Interviewer: The target is an acyl carrier protein from Streptomyces.

Target sequence: MTVPTVPTREEIVAQLAEILHEVAGVVPAEVTEEKSLVEELDVDSLAMAEVIVVAEERFGIELPEEEMKDMRTVLDIVIRVEKRAAS

Starting antibody Fv: VH: QVQLVQSGAEVKKPGASVKVSCKASGYTFTNSRINWVRQAPGQGLEWMGWINTFFGNTNYAQKVQGRVTMTADTSTSTAYMDLRSLRSDDTAVYYCARTNFYPRGSLSGYMDVWGQGTTVTVSS VL: DIVMTQTPLSLSVTPGQPASISCKSSQSLLYIPGIYKLYWYLQKPGQPPQLLIYEASNRFSGVPDRFSGSGSGTDFTLKISRVEAEDVGIYYCMQRRKLKSTFGQGTKVEIK

The two are predicted to dock like this:
């Protein structure tokens, strides 16, 4: 019996922490939804582009490049994932 | 060794439905998408859609939207493709294929491991 | 949907000679700088497809170096520097720019 899983915010944050670690070397325990990607987690612009590509593939959603400027915190990514993965 | 093993051949009449299974082994099933690709006799490859085995969300090709349902059972590491309202032009070999998630996103998006194929014949 | 157009649709090659297959997309396959979501597959007779080239120009693990991919934007090329008997089959380009995939029509490569 298969039941599609609706991701919880906690699951999304955990997956993002893994992505940030794999792509940018961020310590997963430091990743919380309120953290700034650039200022607190030290993700540069090249790493940010790669994080977005991996997140799109991991979550199966679109994260258009023009929205990247609006993704300042972990939460900014999380809300997009919640909205677009829940369809 | 990573492997996808599909269910056996099916013969169906127009209007029926078919459900093809794809059992995965040798890797973490929930770290992937399972794609379905079909090939009619003498024709090219046609992508039908995928299922994200972690979140359960799907994406279907426009041509089959409304007639296909893709599901996954993580307890058995098995993906399913259910195609309804079959027509003679649905006669094809149906493949499942894995897109594995890699640390760098630039390496993602391709189908690296394919099942052996399942022949579905729709005839009156 | 992004339409993928391959040329030629059939290619008959003397062993040891080069082969070149063109793939054109109806839209740019640029995803982010340096990343084109364009892939090449080979389907040998009686087998499922197998991955050759990912993201336009990268050889997949185990693929011989006589295979190379190039291109950008909407125009992509697969080259085989010296065709061998084991290279016979149908070659497909595939795009995955926005989570959906589409294949080209295929190019059948034969030895003459």
């Amino acid at each position: 019996m298969t039941v599609p899983t609706v991701p919880t915010r906690e699951e999304i944050v955990a997956q993002l922490a893994e992505i940030l670690h794999e792509v940018a070397g961020v310590v997963p325990a430091e990743v919380t939804e309120e953290k700034s990607l650039v200022e607190e987690l030290d993700v540069d612009s090249l790493a940010m582009a790669e994080v977005i590509v991996v997140a799109e593939e991991r979550f199966g959603i679109e994260l258009p490049e023009e929205e990247m400027k609006d993704m300042r915190t972990v939460l900014d990514i999380v809300i997009r994932v919640e909205k677009r993965a829940a369809s | 060794q990573v492997q996808l093993v599909q269910s056996g051949a099916e013969v169906k009449k127009p209007g029926a439905s078919v459900k093809v299974s794809c059992k995965a082994s040798g890797y973490t099933f929930t770290n992937s998408r399972i794609n379905w690709v079909r090939q009619a006799p003498g024709q090219g490859l046609e992508w039908m859609g995928w299922i994200n085995t972690f979140f359960g969300n799907t994406n279907y090709a426009q041509k089959v939207q409304g007639r296909v349902t893709m599901t996954a059972d993580t307890s058995t590491s098995t993906a399913y493709m259910d195609l309804r309202s079959l027509r003679s032009d649905d006669t094809a070999v149906y493949y499942c294929a894995r897109t594995n998630f890699y640390p760098r996103g630039s390496l993602s998006g391709y189908m690296d491991v394919w099942g052996q194929g399942t022949t579905v014949t729709v005839s009156s | 949907d992004i339409v993928m157009t391959q040329t030629p649709l059939s290619l008959s090659v003397t062993p040891g000679q080069p082969a070149s297959i063109s793939c054109k997309s109806s839209q740019s396959l640029l995803y982010i700088p340096g990343i084109y979501k364009l892939y090449w597959y080979l389907q040998k007779p009686g087998q499922p497809p197998q991955l050759l080239i990912y993201e336009a120009s990268n050889r997949f693990s185990g693929v011989p170096d006589r295979f190379s991919g190039s291109g950008s934007g909407t125009d992509f090329t697969l080259k085989i520097s010296r065709v061998e008997a084991e290279d016979v089959g149908i070659y497909y380009c595939m795009q995955r720019r926005k989570l959906k995939s589409t294949f080209g029509q295929g190019t059948k490569v034969e030895i003459k």

Designer: All structures and binding effects here are model predictions, so experiments might show something different.

Interviewer: Numbering sequentially along each heavy (HC) and light (LC) chain, the first round is HC Trp50 to His. This CDR-H2 tryptophan rests against target Gly60. Is that beneficial, detrimental or neutral?

Designer: Detrimental, by prediction, so the starting design remains our template. No reliable pose emerges for the variant. A glycine leaves its backbone exposed, and the broad indole ring may cover it better than histidine can.

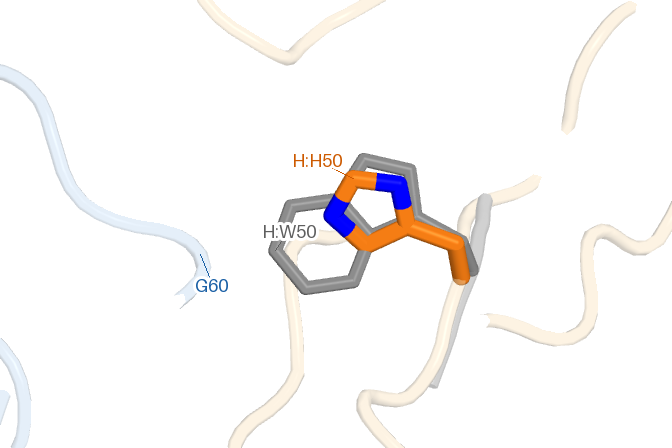
HC Trp50 to His beside target Gly60, with the old side chain gray, the new one orange and the target blue. The close-ups each come from a single predicted structure, whose polar contacts are dashed; the description keeps to bonds found in a majority of the models.

Interviewer: Next is HC Phe55 to Gly, removing a CDR-H2 ring that lies against target Pro7 and Phe59. What happens to binding?

Designer: Predicted binding increases greatly, and this becomes the template. Glycine only grazes target residues Pro4 through Pro7. However, HC Asn52 gains a hydrogen bond to the target's Phe59 backbone, HC Phe54 packs against that same residue, and HC Ala72 reaches target Pro4. Losing the ring probably lets its neighbours settle closer.

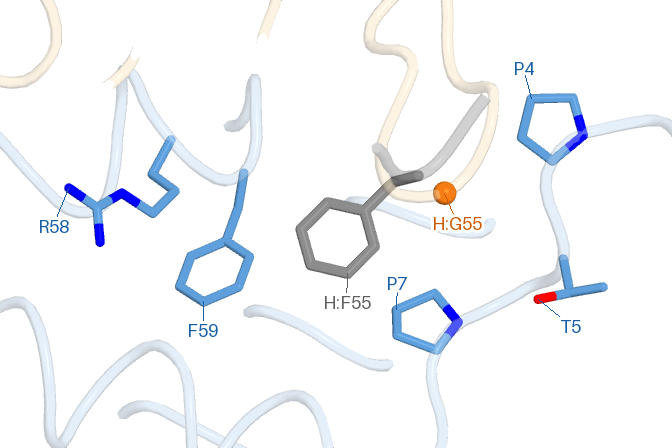
HC Phe55 to Gly, with target Pro4, Pro7 and Phe59.

Interviewer: Give me a call on HC Arg33 to Lys with HC Leu107 to Ile. The CDR-H1 arginine packs against target Glu57, forms a salt bridge with it and bonds to its backbone. The CDR-H3 leucine touches target Val54. Keep, cut or indifferent?

Designer: Keep; modelled binding improves greatly, and both enter the template. Lysine preserves the Glu57 interactions, while isoleucine sits on target Val53. HC Tyr102 loses its hydrogen bond to target Glu18. These contacts don't explain the gain, and neither substitution can take sole credit.

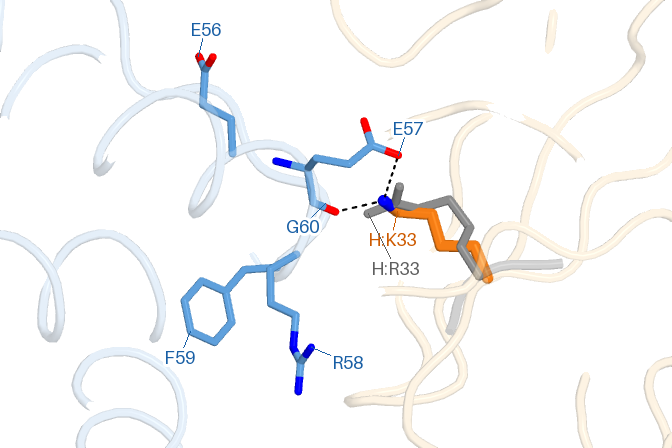
HC Arg33 to Lys, with target Glu57 and its neighbours.

Interviewer: Now CDR-H2 takes HC Asn52 to Ile and HC Gly56 to Val. The asparagine hydrogen-bonds to the target backbone at Arg58 and Phe59, and the glycine brushes target Pro4. Does the pair bind more strongly than the template?

Designer: No, predicted binding weakens sharply. Isoleucine contacts target Phe59 and valine meets target Val3, but a hydrocarbon side chain cannot replace those hydrogen bonds. Framework contacts with target Thr2 and Pro4 also disappear. Either substitution could be responsible.

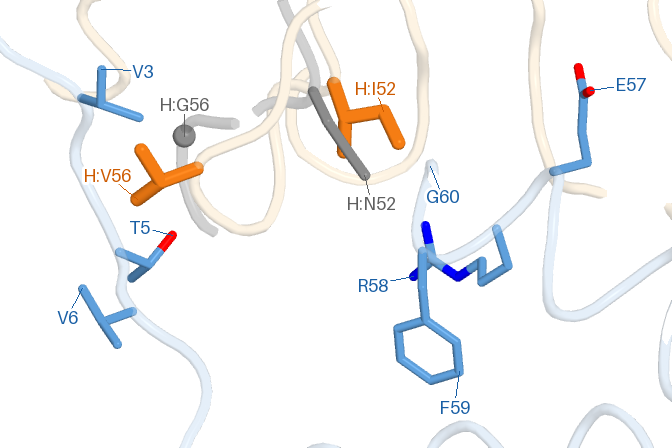
HC Asn52 to Ile and HC Gly56 to Val, with target Val3, Arg58 and Phe59.

Interviewer: Would LC Ile32 to Lys count as affinity-maturing? This CDR-L1 isoleucine lies on a target helix, across Ala49, Glu50 and Val53.

Designer: No, it erodes computed affinity. Of those contacts, lysine retains only Val53, and it forms no salt bridge despite the acidic surroundings. A branched, nonpolar side chain seems to suit this helix face better.

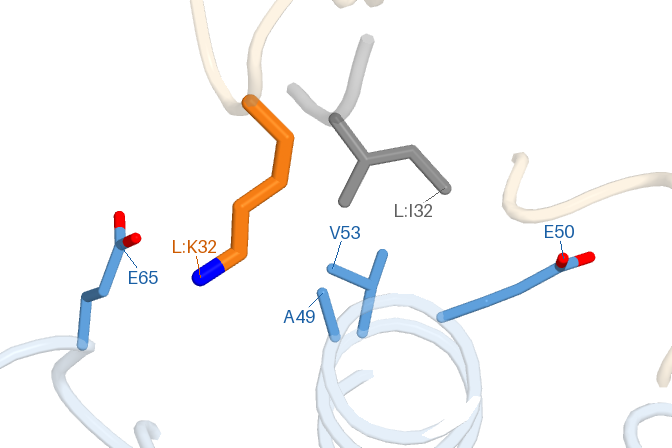
LC Ile32 to Lys, with target Ala49, Glu50 and Val53.

Interviewer: Choose a label for HC Phe101 to Gly with HC Gly105 to Val, both in CDR-H3. The phenylalanine leans on target Arg58 and bonds to it through its own backbone. The Gly105 backbone bonds to target Glu22.

Designer: Strongly detrimental, the predictions say. Position 101 keeps its hydrogen bond but loses the packing, and valine makes no lasting target contact. Both the missing ring and the lost Glu22 bond may contribute.

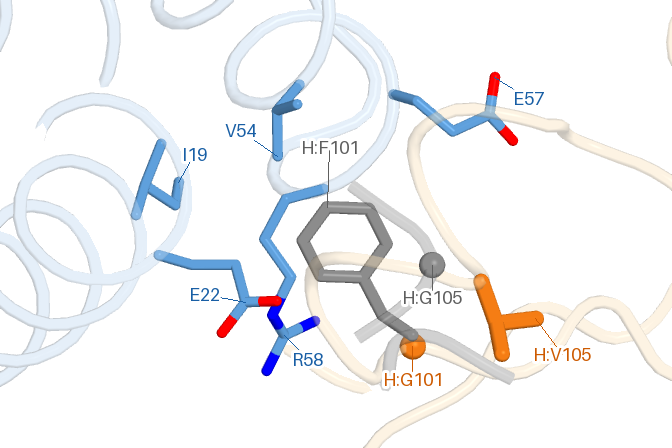
HC Phe101 to Gly and HC Gly105 to Val, with target Glu22 and Arg58.

Interviewer: Suppose HC Asn52 to Val comes with LC Arg96 to Lys. The asparagine holds the target backbone at Arg58 and Phe59, and the CDR-L3 arginine pairs with target Glu57. How does binding respond?

Designer: It is expected to drop steeply. Lysine keeps the salt bridge, but valine merely rests on Phe59, and HC Lys33 and HC Asn57 each lose a bond to the target backbone. I suspect the valine, though this round doesn't isolate it.

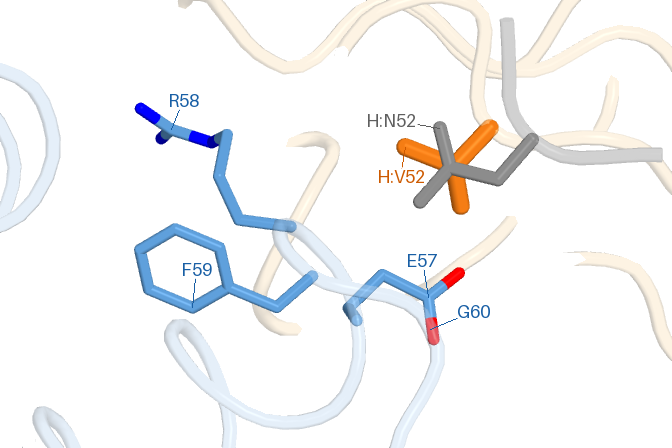
HC Asn52 to Val, with target Arg58, Phe59 and Gly60.

Interviewer: What's your call on HC Phe101 to Leu alone, replacing the ring that lies against target Arg58?

Designer: Cut; predicted binding worsens. Leucine keeps both the backbone hydrogen bond and the packing, so the local contacts offer little explanation. A flat aromatic face may suit arginine better, perhaps through a cation–pi interaction that neither leucine nor glycine can supply.

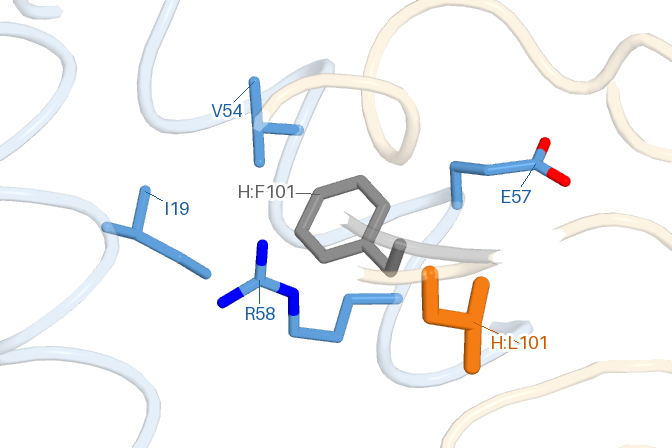
HC Phe101 to Leu, with target Ile19, Val54 and Arg58.

Interviewer: LC Tyr36 to Asp changes a CDR-L1 residue with no persistent target contact. Does stronger binding result?

Designer: No; computed binding roughly matches the template, which keeps its tyrosine. Aspartate doesn't engage the target either, which probably explains why the added charge matters so little.

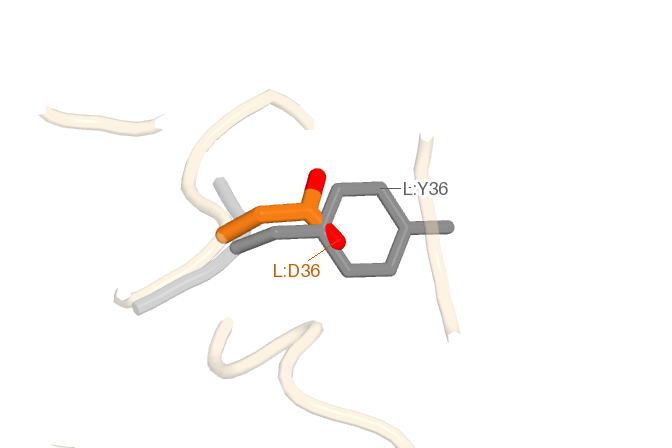
LC Tyr36 to Asp, with no target residue near enough to be drawn.

Interviewer: Is HC Gly55 to Phe with HC Pro103 to Arg an affinity-maturing change? The glycine skims target Pro4, Thr5 and Pro7, while the CDR-H3 proline has no stable contact in this template.

Designer: No, predicted affinity erodes badly. The restored ring meets target Pro7, Ile12 and Phe59, and arginine hardly reaches target Glu22. Meanwhile HC Phe54 loses target Phe59 and HC Ala72 loses target Pro4, undoing gains that come with glycine. That fits bulk at 55 obstructing its neighbours, although the arginine may contribute.

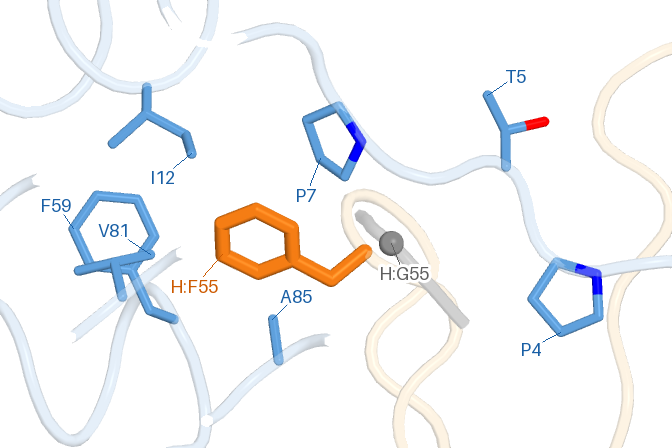
HC Gly55 to Phe, with target Pro7, Ile12 and Phe59.

Interviewer: HC Lys33 to Asn replaces a residue that holds target Glu57 through packing, a salt bridge and a backbone bond. Beneficial, detrimental or neutral?

Designer: Detrimental in the model. Asparagine hydrogen-bonds to both the side chain and backbone of Glu57, but the salt bridge is gone. Neutral hydrogen bonds apparently don't make up for a positive charge here.

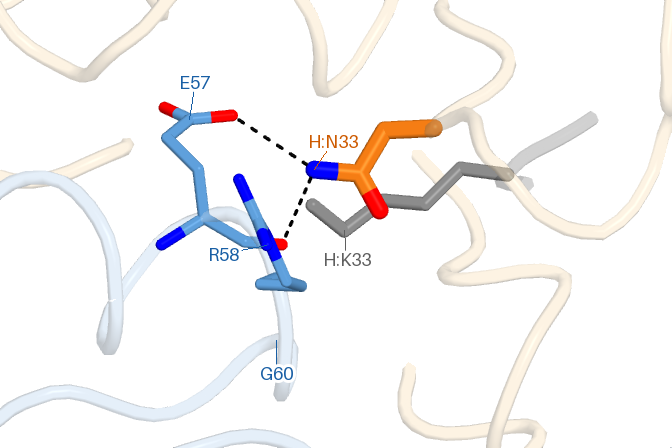
HC Lys33 to Asn, with target Glu57, Arg58 and Gly60.

Interviewer: What happens with HC Asn52 to Asp alone, at the position that bonds to the target's Arg58 and Phe59 backbone?

Designer: Predicted binding decreases greatly, and the pose is too uncertain to read contacts from. Aspartate has nearly the same shape but lacks the amide that donates hydrogen bonds, as do isoleucine and valine. Its charge may also be unwelcome near backbone carbonyls.

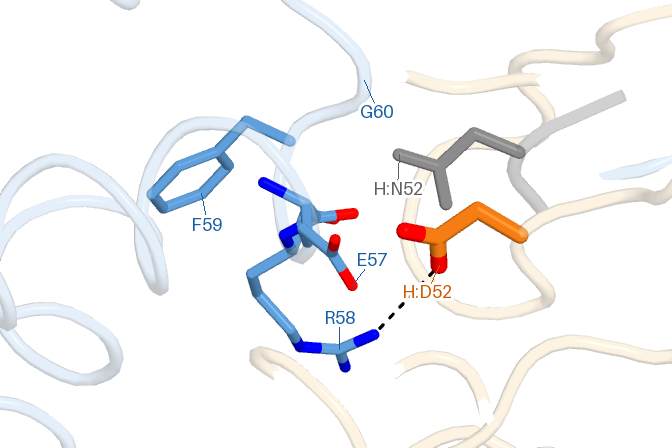
HC Asn52 to Asp, with target Glu57 through Gly60.

Interviewer: Keep, cut or indifferent on HC Phe54 to Gly with LC Tyr31 to Glu? The CDR-H2 ring covers target Pro7, Gln15 and Phe59. The CDR-L1 tyrosine touches target Val53 and hydrogen-bonds to target Glu56.

Designer: Cut; modelled binding is far worse, and the pose shifts. Glycine only brushes target Pro4 and Thr5. Glutamate still touches Val53 but puts a negative charge beside Glu56. Lost packing and repulsion are both plausible causes.

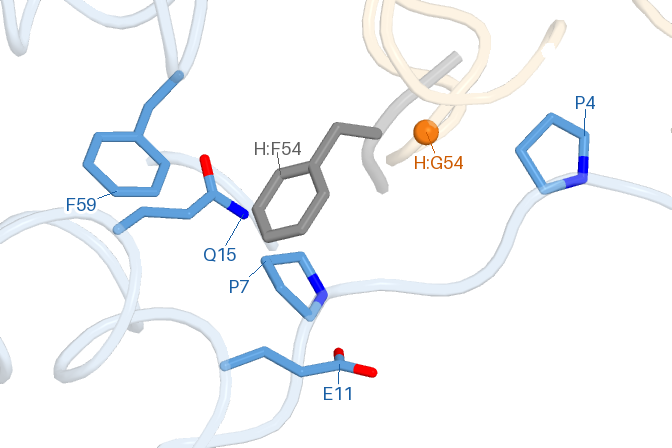
HC Phe54 to Gly, with target Pro7, Gln15 and Phe59.

Interviewer: Next come HC Thr53 to Leu in CDR-H2 and HC Arg104 to Glu in CDR-H3. The old residues just graze target Pro4 and Glu22, respectively. Is binding stronger than the template's?

Designer: Yes, stronger binding is predicted, and both join the template. Leucine still only grazes Pro4 and glutamate has no settled contact, but HC Tyr102 regains its hydrogen bond to target Glu18. The benefit may come indirectly through loop positioning, and I can't assign it to either substitution.

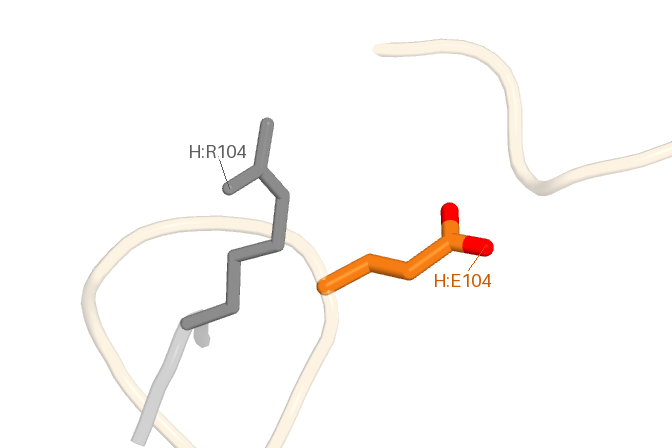
HC Arg104 to Glu, with the old binder laid onto the new pose and no target residue near enough to be drawn.

Interviewer: Would HC Leu53 to Asp with HC Phe54 to Leu mature affinity? Leu53 lightly touches target Pro4, and Phe54 now spans target Pro7, Glu11, Gln15 and Phe59.

Designer: No, computed affinity falls a long way. Aspartate finds no steady partner, and the new leucine reaches only Gln15 and Phe59. Framework contacts with target Met1, Thr2 and Pro4 are lost too. Leucine may be too small for this patch, but the aspartate could share the blame.

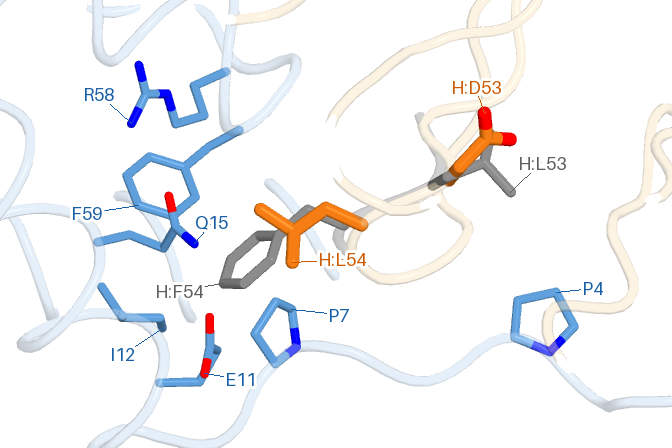
HC Phe54 to Leu and HC Leu53 to Asp, with target Pro4, Pro7, Gln15 and Phe59.

Interviewer: Which label fits HC Gly109 to Tyr, where the CDR-H3 glycine makes only glancing contact with target Glu57?

Designer: Neutral, as predicted binding goes, so the template keeps glycine. Tyrosine packs against Glu57, but HC Lys33 loses its packing there, and hydrogen bonds from HC Asn52 to target Phe59 and HC Phe101 to target Arg58 disappear. Gains and losses seem to cancel.

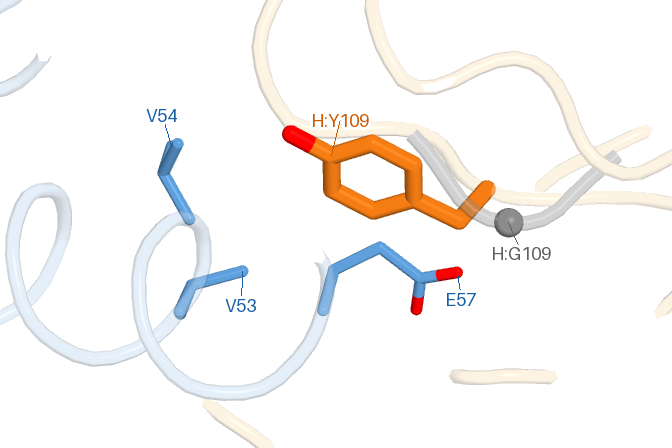
HC Gly109 to Tyr, with target Val53, Val54 and Glu57.

Interviewer: HC Phe54 to Ser, on its own, removes the ring from target Pro7, Glu11, Gln15 and Phe59. What does binding do?

Designer: It is predicted to decrease sharply. Serine makes only faint contact with target Thr5, Pro7 and Arg58. Together with the glycine and leucine variants, this suggests the patch needs a large aromatic surface.

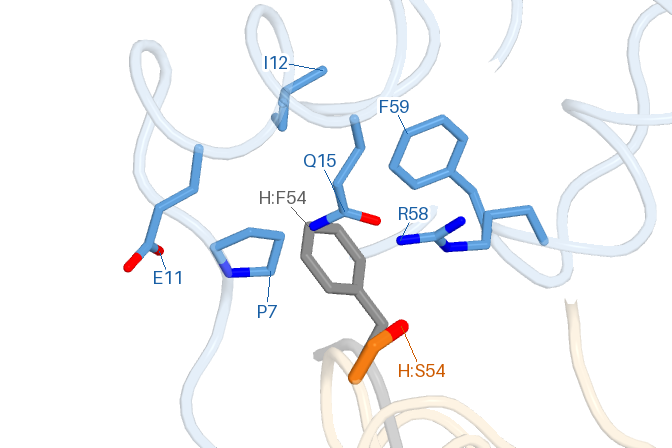
HC Phe54 to Ser, with target Pro7, Glu11, Gln15 and Phe59.

Interviewer: Which design comes out best overall?

Designer: The one carrying HC Arg33 to Lys, Thr53 to Leu, Phe55 to Gly, Arg104 to Glu and Leu107 to Ile, with LC unchanged. Its predicted binding is far better than the starting design's, and its interface is modelled with confidence.

Final sequence: VH: QVQLVQSGAEVKKPGASVKVSCKASGYTFTNSKINWVRQAPGQGLEWMGWINLFGGNTNYAQKVQGRVTMTADTSTSTAYMDLRSLRSDDTAVYYCARTNFYPEGSISGYMDVWGQGTTVTVSS VL: DIVMTQTPLSLSVTPGQPASISCKSSQSLLYIPGIYKLYWYLQKPGQPPQLLIYEASNRFSGVPDRFSGSGSGTDFTLKISRVEAEDVGIYYCMQRRKLKSTFGQGTKVEIK

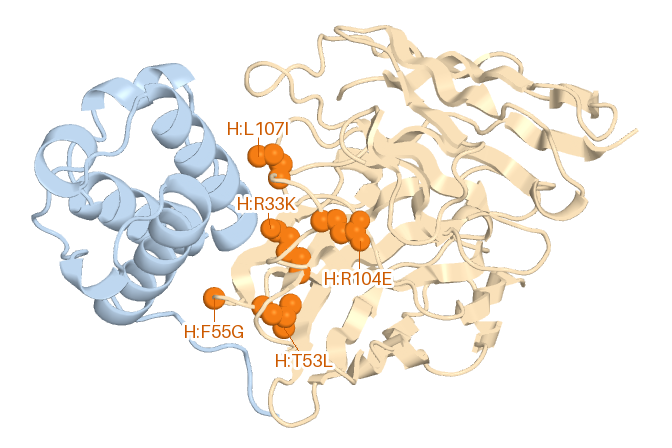
The whole final complex, with the target pale blue, the binder pale orange and the side chains that differ from the start as orange spheres.

Interviewer: So what does this target want from a binder?

Designer: The predictions favor a grip on the target's Glu57 to Gly60 stretch, where a helix runs into a loop. Target Glu57 takes positive partners: HC Lys33, LC Lys37 and LC Arg96. The backbone just beyond it suits a neutral hydrogen-bond donor, HC Asn52.

Around that core, they favor aromatic rings: HC Trp50 on target Gly60, HC Phe101 on target Arg58, and HC Phe54 across target Pro7, Gln15 and Phe59. Nonpolar LC Ile32 suits the target helix near Ala49. Glycine at HC 55 appears to let CDR-H2 and the nearby framework close in on the target, including its N-terminal segment.

They argue against restoring bulk at HC 55, shrinking those rings, removing the donor at HC 52 or the charge at HC 33, and putting lysine at LC 32. More tentatively, they also discourage an acidic side chain beside target Glu56.